# Recognition of a flavin reductase-like protein by a helical minibinder

The target is a bacterial flavin reductase-like domain-containing protein: MSSINVTDAASERKCDISAADFRHALGHFATGITVISTLDAQGKPYGATVSSFASLSLDPPLIQWSLTTTSYSYPIFSQATHFAVNILASDQEDVSRIFCKPLDRFSHVDSVEGIEGLPLVAGCLGWIECVREREVEAGDHTIFIGRVLRTRVAEKSPLLHWRGAYHPLEVGALS

The starting design is a minibinder of 81 residues: GKFEEYLEYSEEMLEHVLVLLKKWKKEPKSKSLKKQFEIFYNHFRGILGKAYKLDGKNKRVQSMIKQLAEVTKQYKEVLKQ

The site centers on a target loop, T69 to Y72, and the helix that follows it, which presents Y74, P75, I76 and Q79. Beside these lie target D40 and Y46 on strands, A41 and Q42 in a loop, and P102 and L103 in another loop. Binder helix 1 runs from target P102 and L103 past Y72 toward D40 and Q42, while binder helix 2 covers the stretch from T69 to Q79.

All structures and binding changes described here are computational predictions, not experimental observations. Each step makes one or two substitutions in the baseline, the best design up to that point.

## Positions 12 and 43 and their neighbors

Step 1 is E12D/E15N. Binder E12 sits close to the like charge of target D40, and binder E15 only grazes target Q42. Applied to the starting design, the pair is predicted to favor binding, and it becomes the baseline. The new D12 hydrogen-bonds to target Y72 and lies against Y72 and L103, while N15 stays peripheral and binder Y9 loses its hydrogen bond to the Y72 backbone. The shorter acid may ease repulsion from D40, although the two substitutions are not tested separately.

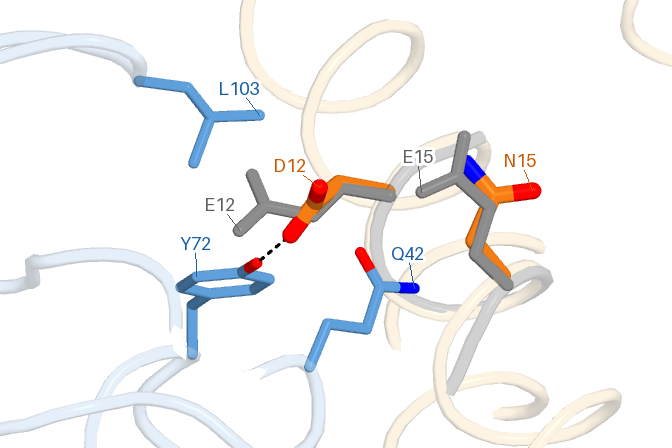
E12D/E15N near target Q42, Y72 and L103, with old side chains in gray, new ones in orange and target residues in blue. These views use one predicted model apiece and draw its polar contacts as dashes; a bond that most other predictions lack is treated as absent in the text.

Step 2 is D12W/H43F. Binder D12 engages target Y72 and L103; binder H43 hydrogen-bonds to the backbone of target T69 and rests on T70, Y74 and P75. Against the baseline, the pair wins on predicted binding by a wide margin, and both substitutions are carried forward. W12 spans target Y46, I76 and L103, and F43 nestles among target T70, Y72, Y74 and P75. Binder H16 also gains a hydrogen bond to target D40 and contact with A41 and I76. Covering these largely nonpolar surfaces with aromatic rings probably more than repays the hydrogen bonds given up, though this step cannot apportion the gain.

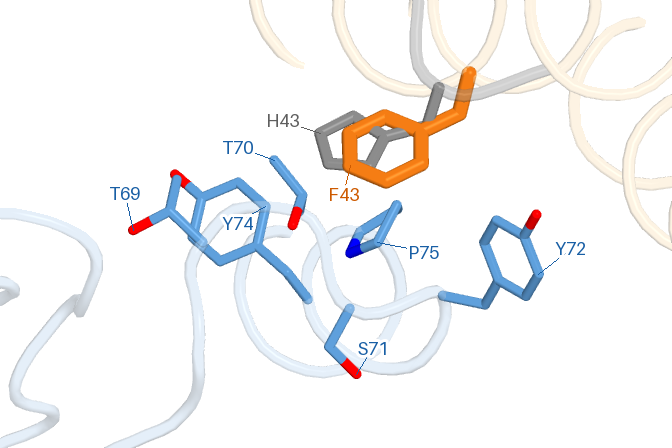
H43F beside target T69, T70, S71, Y72, Y74 and P75.

## Along helix 1 and across to helix 2

Step 3 is E8D/Y9F. Binder E8 only brushes target L103, whereas binder Y9 lies against Y72 and L103. The variant shows reduced binding in the model and is set aside. D8 remains marginal, and F9 keeps the tyrosine's partners while adding target P102, so the contacts do not explain the loss.

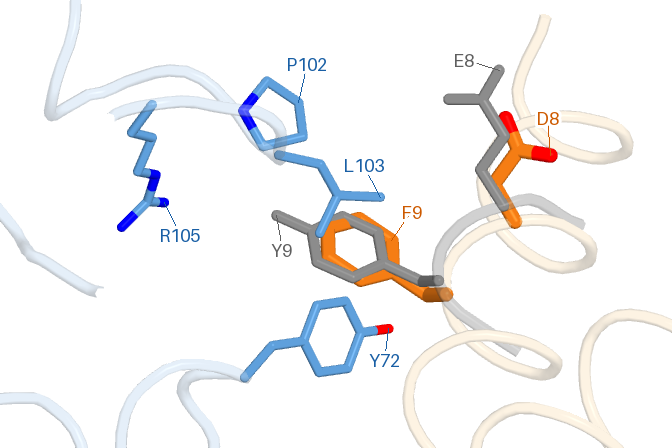
E8D/Y9F with target Y72, P102, L103 and R105.

Step 4 is W12E/V19Y. Binder W12 covers target Y46, I76 and L103, and binder V19 just reaches A41 and Q42. The binder bearing this pair is expected to hold the target far less well than the baseline does. No reliable bound arrangement emerges, so new contacts cannot be assigned. Removing the indole and returning an acid to the vicinity of target D40 is a plausible cause, but the tyrosine may contribute.

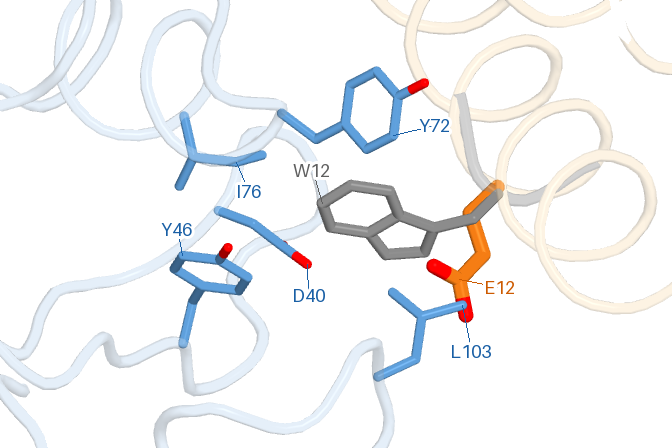
W12E, with the variant superimposed on the earlier design's pose, among target D40, Y46, Y72, I76 and L103.

Step 5 is M13Q/Q36V. Binder M13 makes glancing contact with target Y72 and P75, and binder Q36 leans on target Q79. The verdict on this variant is weaker predicted binding. Both new side chains keep the same partners, leaving no evident cause in the contacts. A polar amide may be less suited to the edge of P75, or a valine to the polar Q79.

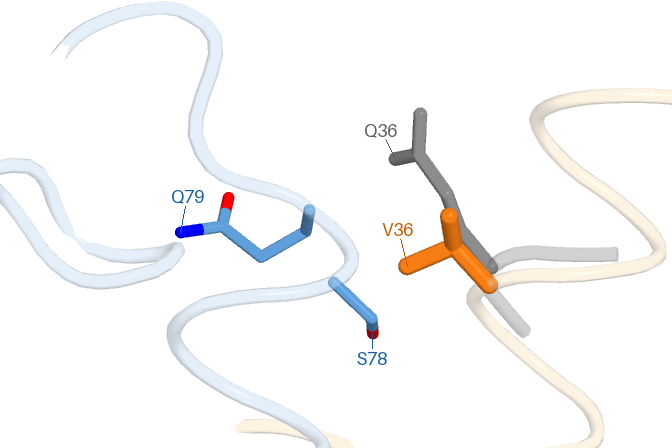
Q36V next to target S78 and Q79.

## The surface from target Y72 to Q79

Step 6 is Y9W/F40M. Binder Y9 contacts target Y72 and L103, and binder F40 lies across target P75, I76 and Q79. Applied to the baseline, the pair strongly disfavors binding in the model. W9 adds target P102, but M40 retains only P75, and binder H16 loses its packing against A41 and I76. Poorer coverage of the target helix is a likely cost, and the bulk of W9 may also disturb the fit.

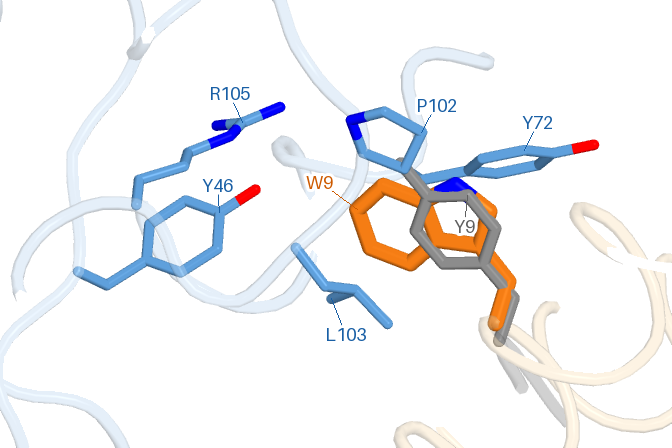
Y9W with target Y46, Y72, P102, L103 and R105.

Step 7 is I47Y, at a binder residue that rests on target Y72. Against the baseline, it is predicted to lose heavily on binding. Y47 makes no consistent contact with the target. Because this substitution stands alone, the loss belongs to position 47; the space beside Y72 seems to suit a compact aliphatic group better than a long, rigid phenol.

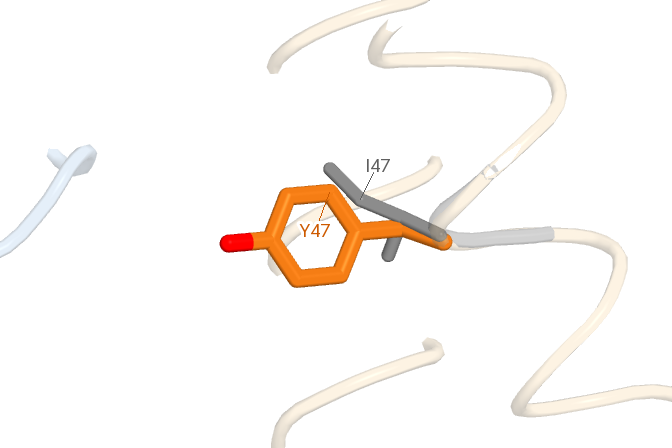
I47Y, with the old binder superimposed on the new pose and no target residue near enough to be drawn.

Step 8 is H16R/F40Y. Binder H16 hydrogen-bonds to target D40 and touches A41 and I76, while binder F40 covers P75, I76 and Q79. The variant shows greatly reduced computed binding, and the model cannot place it on the target with confidence. Arginine may be too long for the space by D40 despite its complementary charge, or the added hydroxyl may be poorly accommodated on the target helix. The two effects cannot be separated.

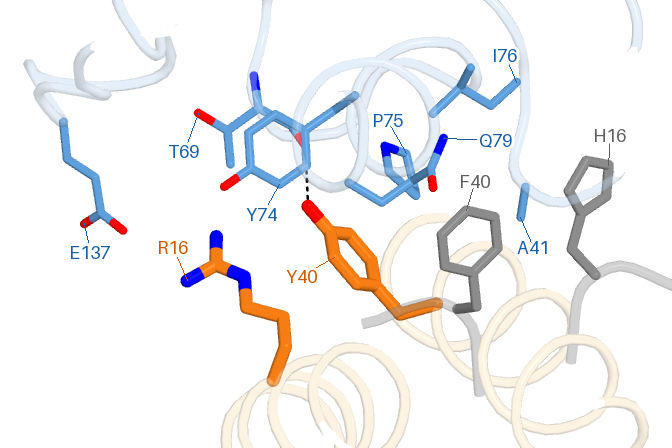
H16R/F40Y with target A41, T69, Y74, P75, I76, Q79 and E137.

Step 9 is F43Q, which replaces the binder ring seated among target T70, Y72, Y74 and P75. The binder bearing it is predicted to attach far more weakly than the baseline. Q43 hydrogen-bonds to the backbone of target S71 but packs only against P75. This part of the site appears to reward broad nonpolar contact over a backbone hydrogen bond, in keeping with the earlier exchange of histidine for phenylalanine.

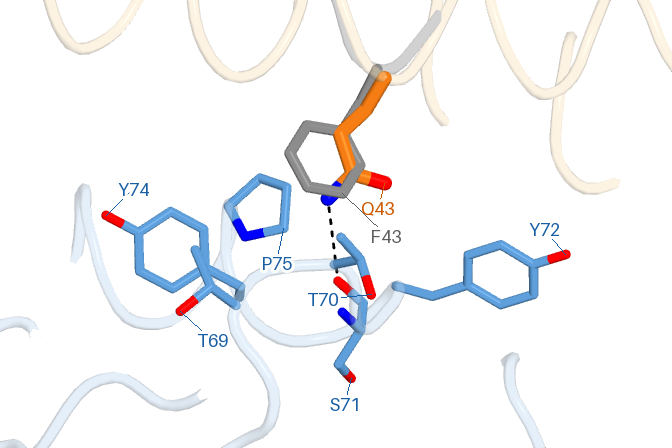
F43Q beside target T69, T70, S71, Y72, Y74 and P75.

## Helix 1 near target L103, with partners on helix 2

Step 10 is W12Y, exchanging the binder's indole on target Y46, I76 and L103 for a smaller ring. The upshot is that predicted binding weakens. Y12 keeps I76 and L103 and hydrogen-bonds to target D40, but no longer packs against Y46. Binder H16 meanwhile trades its hydrogen bond to D40 for one to the backbone of target A41. Tyrosine thus seems a partial substitute, lacking the breadth to cover the whole patch.

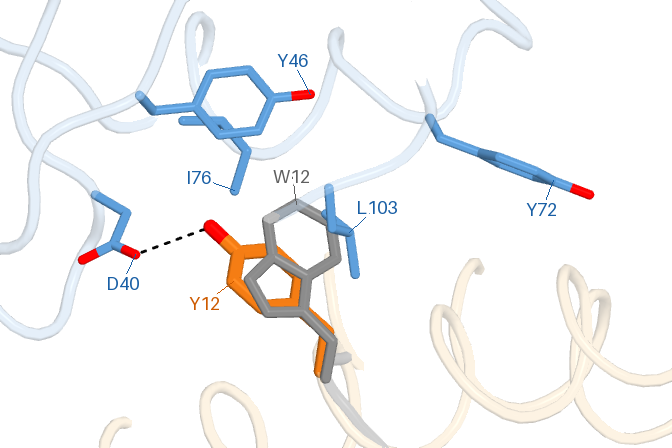
W12Y among target D40, Y46, Y72, I76 and L103.

Step 11 is Y6Q/F40M. Binder Y6 skims target Y72, and binder F40 spans P75, I76 and Q79. Applied to the baseline, the pair is computed to disfavor binding. Q6 gains a hydrogen bond to Y72, but M40 again gives up I76 and Q79. A flexible thioether probably cannot replace the flat face of the ring, although a cost from Y6Q is not excluded.

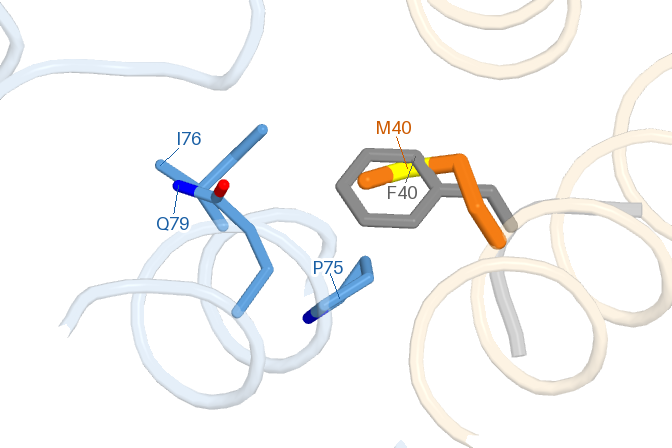
F40M facing target P75, I76 and Q79.

Step 12 is E8S, at a binder residue on the fringe of target L103. Against the baseline, it likely ties on predicted binding, and it is not adopted. S8 is just as peripheral, so the charge here appears dispensable. This tolerance hints that Y9F causes the loss in step 3, though serine is no direct test of aspartate.

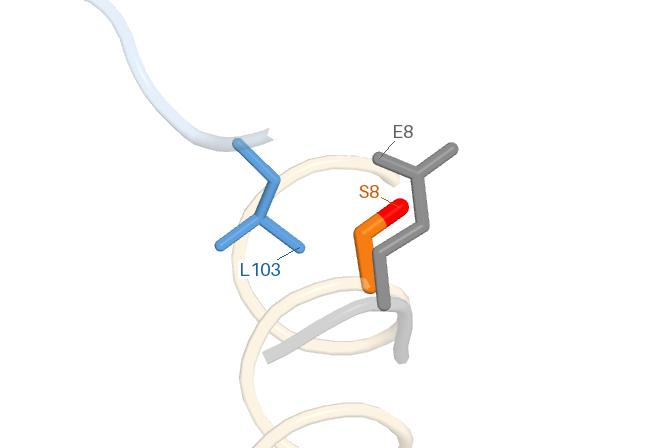
E8S near target L103.

## Around target D40 and the adjoining aromatic contacts

Step 13 is H16R/F43H. Binder H16 engages target D40, A41 and I76, and binder F43 meets T70, Y72, Y74 and P75. The variant shows sharply reduced binding in the model, with no dependable pose. Both variants containing R16 behave this way, which casts suspicion on arginine. Each also alters an aromatic contact, however, and step 9 shows that a polar residue at 43 can be costly by itself.

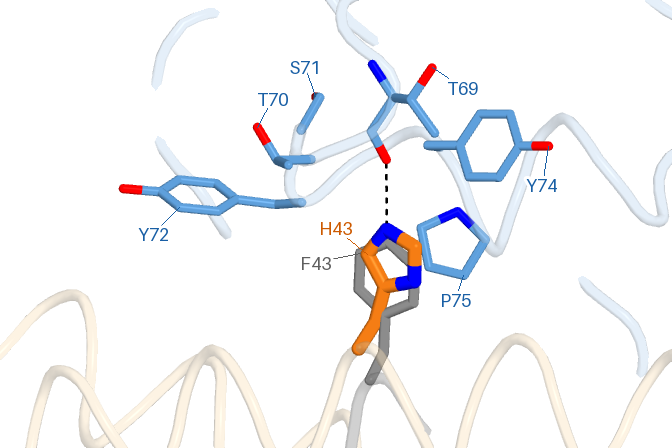
F43H with target T69, T70, S71, Y72, Y74 and P75.

Step 14 is W12E/V19F. Binder W12 bridges target Y46, I76 and L103, while binder V19 lies at the margin of A41 and Q42. The binder bearing this pair is expected to grip the target much less well than the baseline. F19 does settle against A41 and Q42, but E12 keeps only L103 and sits near the negative charge of target D40. Lost packing and repulsion at position 12 probably outweigh anything gained at 19, consistent with step 4.

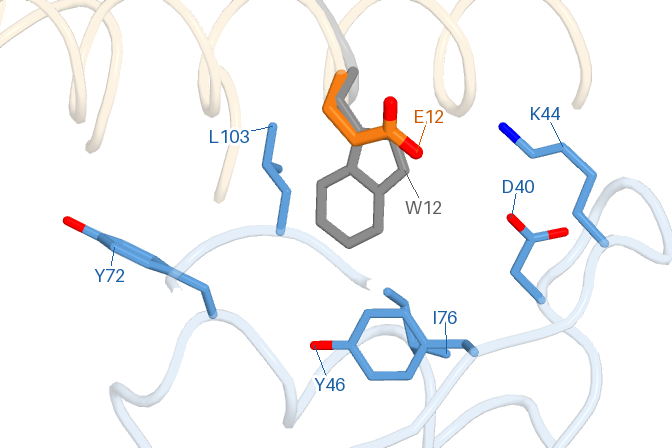
W12E among target D40, K44, Y46, Y72, I76 and L103.

Step 15 is Y9L/F40M. Binder Y9 rests on target Y72 and L103, and binder F40 on P75, I76 and Q79. For this variant, the prediction comes down to weaker binding. L9 preserves the tyrosine's partners and binder K50 gains a hydrogen bond to target Y72, yet M40 once more holds only P75. The same contacts disappear in every F40M variant, and each is predicted to bind less well, which implicates methionine without isolating it.

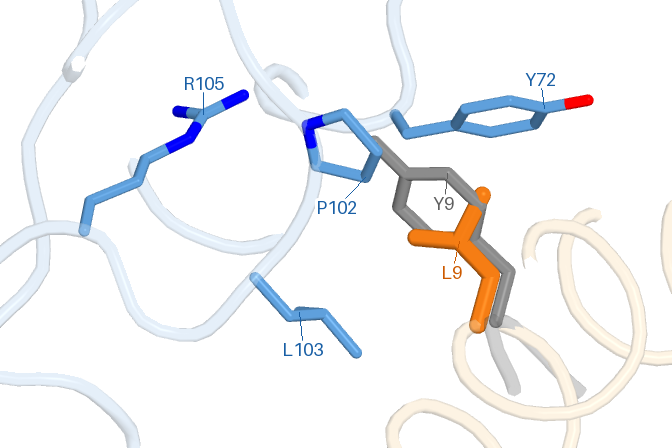
Y9L with target Y72, P102, L103 and R105.

Step 16 is H16N. The binder's histidine hydrogen-bonds to target D40 and lies against D40, A41 and I76. Applied to the baseline, the substitution is predicted to favor binding, and it is kept. N16 gives up I76 but preserves the bond to D40 and adds one to the backbone of A41. Binder W12 now also hydrogen-bonds to D40, and binder E5 meets target P102. A small amide seems able to satisfy the acid and the neighboring backbone together, where histidine bonds to one or the other.

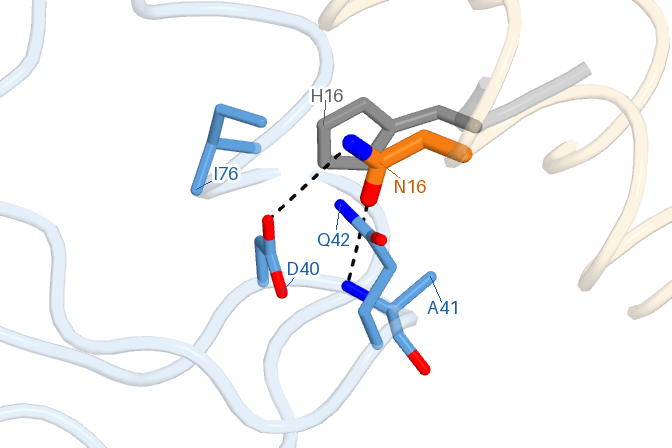
H16N beside target D40, A41, Q42 and I76.

## The assembled interface

The best design carries E12W/E15N/H16N/H43F relative to the start, and its predicted binding is far better. Its sequence is: GKFEEYLEYSEWMLNNVLVLLKKWKKEPKSKSLKKQFEIFYNFFRGILGKAYKLDGKNKRVQSMIKQLAEVTKQYKEVLKQ

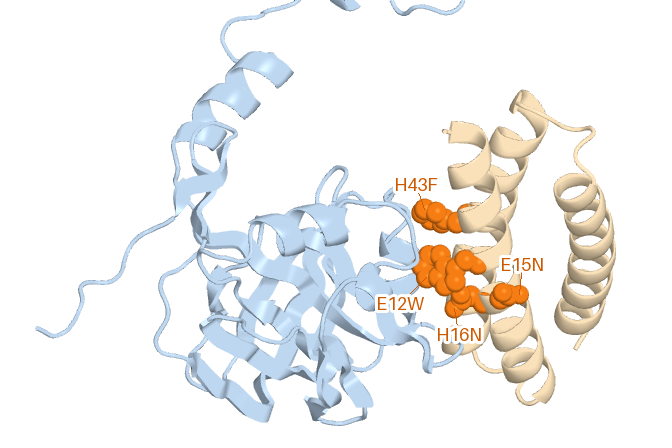
The whole final complex, with the target in pale blue, the binder in pale orange and side chains that differ from the start as orange spheres.

The predictions favor a binder with broad aromatic contacts and a compact polar group at their edge. At binder position 12 they prefer tryptophan, which covers target Y46, I76 and L103 and can donate a hydrogen bond to D40. At 43 they prefer phenylalanine, against target T70, Y72, Y74 and P75. Asparagine at 16 suits target D40 and the A41 backbone, and isoleucine at 47 suits target Y72.

They also favor keeping binder F40 on the target helix and Y9 against target Y72 and L103, along with binder M13 and Q36, although this evidence comes only from paired substitutions. Position 8 tolerates serine, and N15 is carried along with no separate evidence of benefit.

The predictions disfavor an acid or a smaller ring at 12, a polar side chain at 43, tyrosine at 47 and, less certainly, arginine at 16 or methionine at 40. On this surface, a new hydrogen bond is not expected to compensate for lost aromatic packing.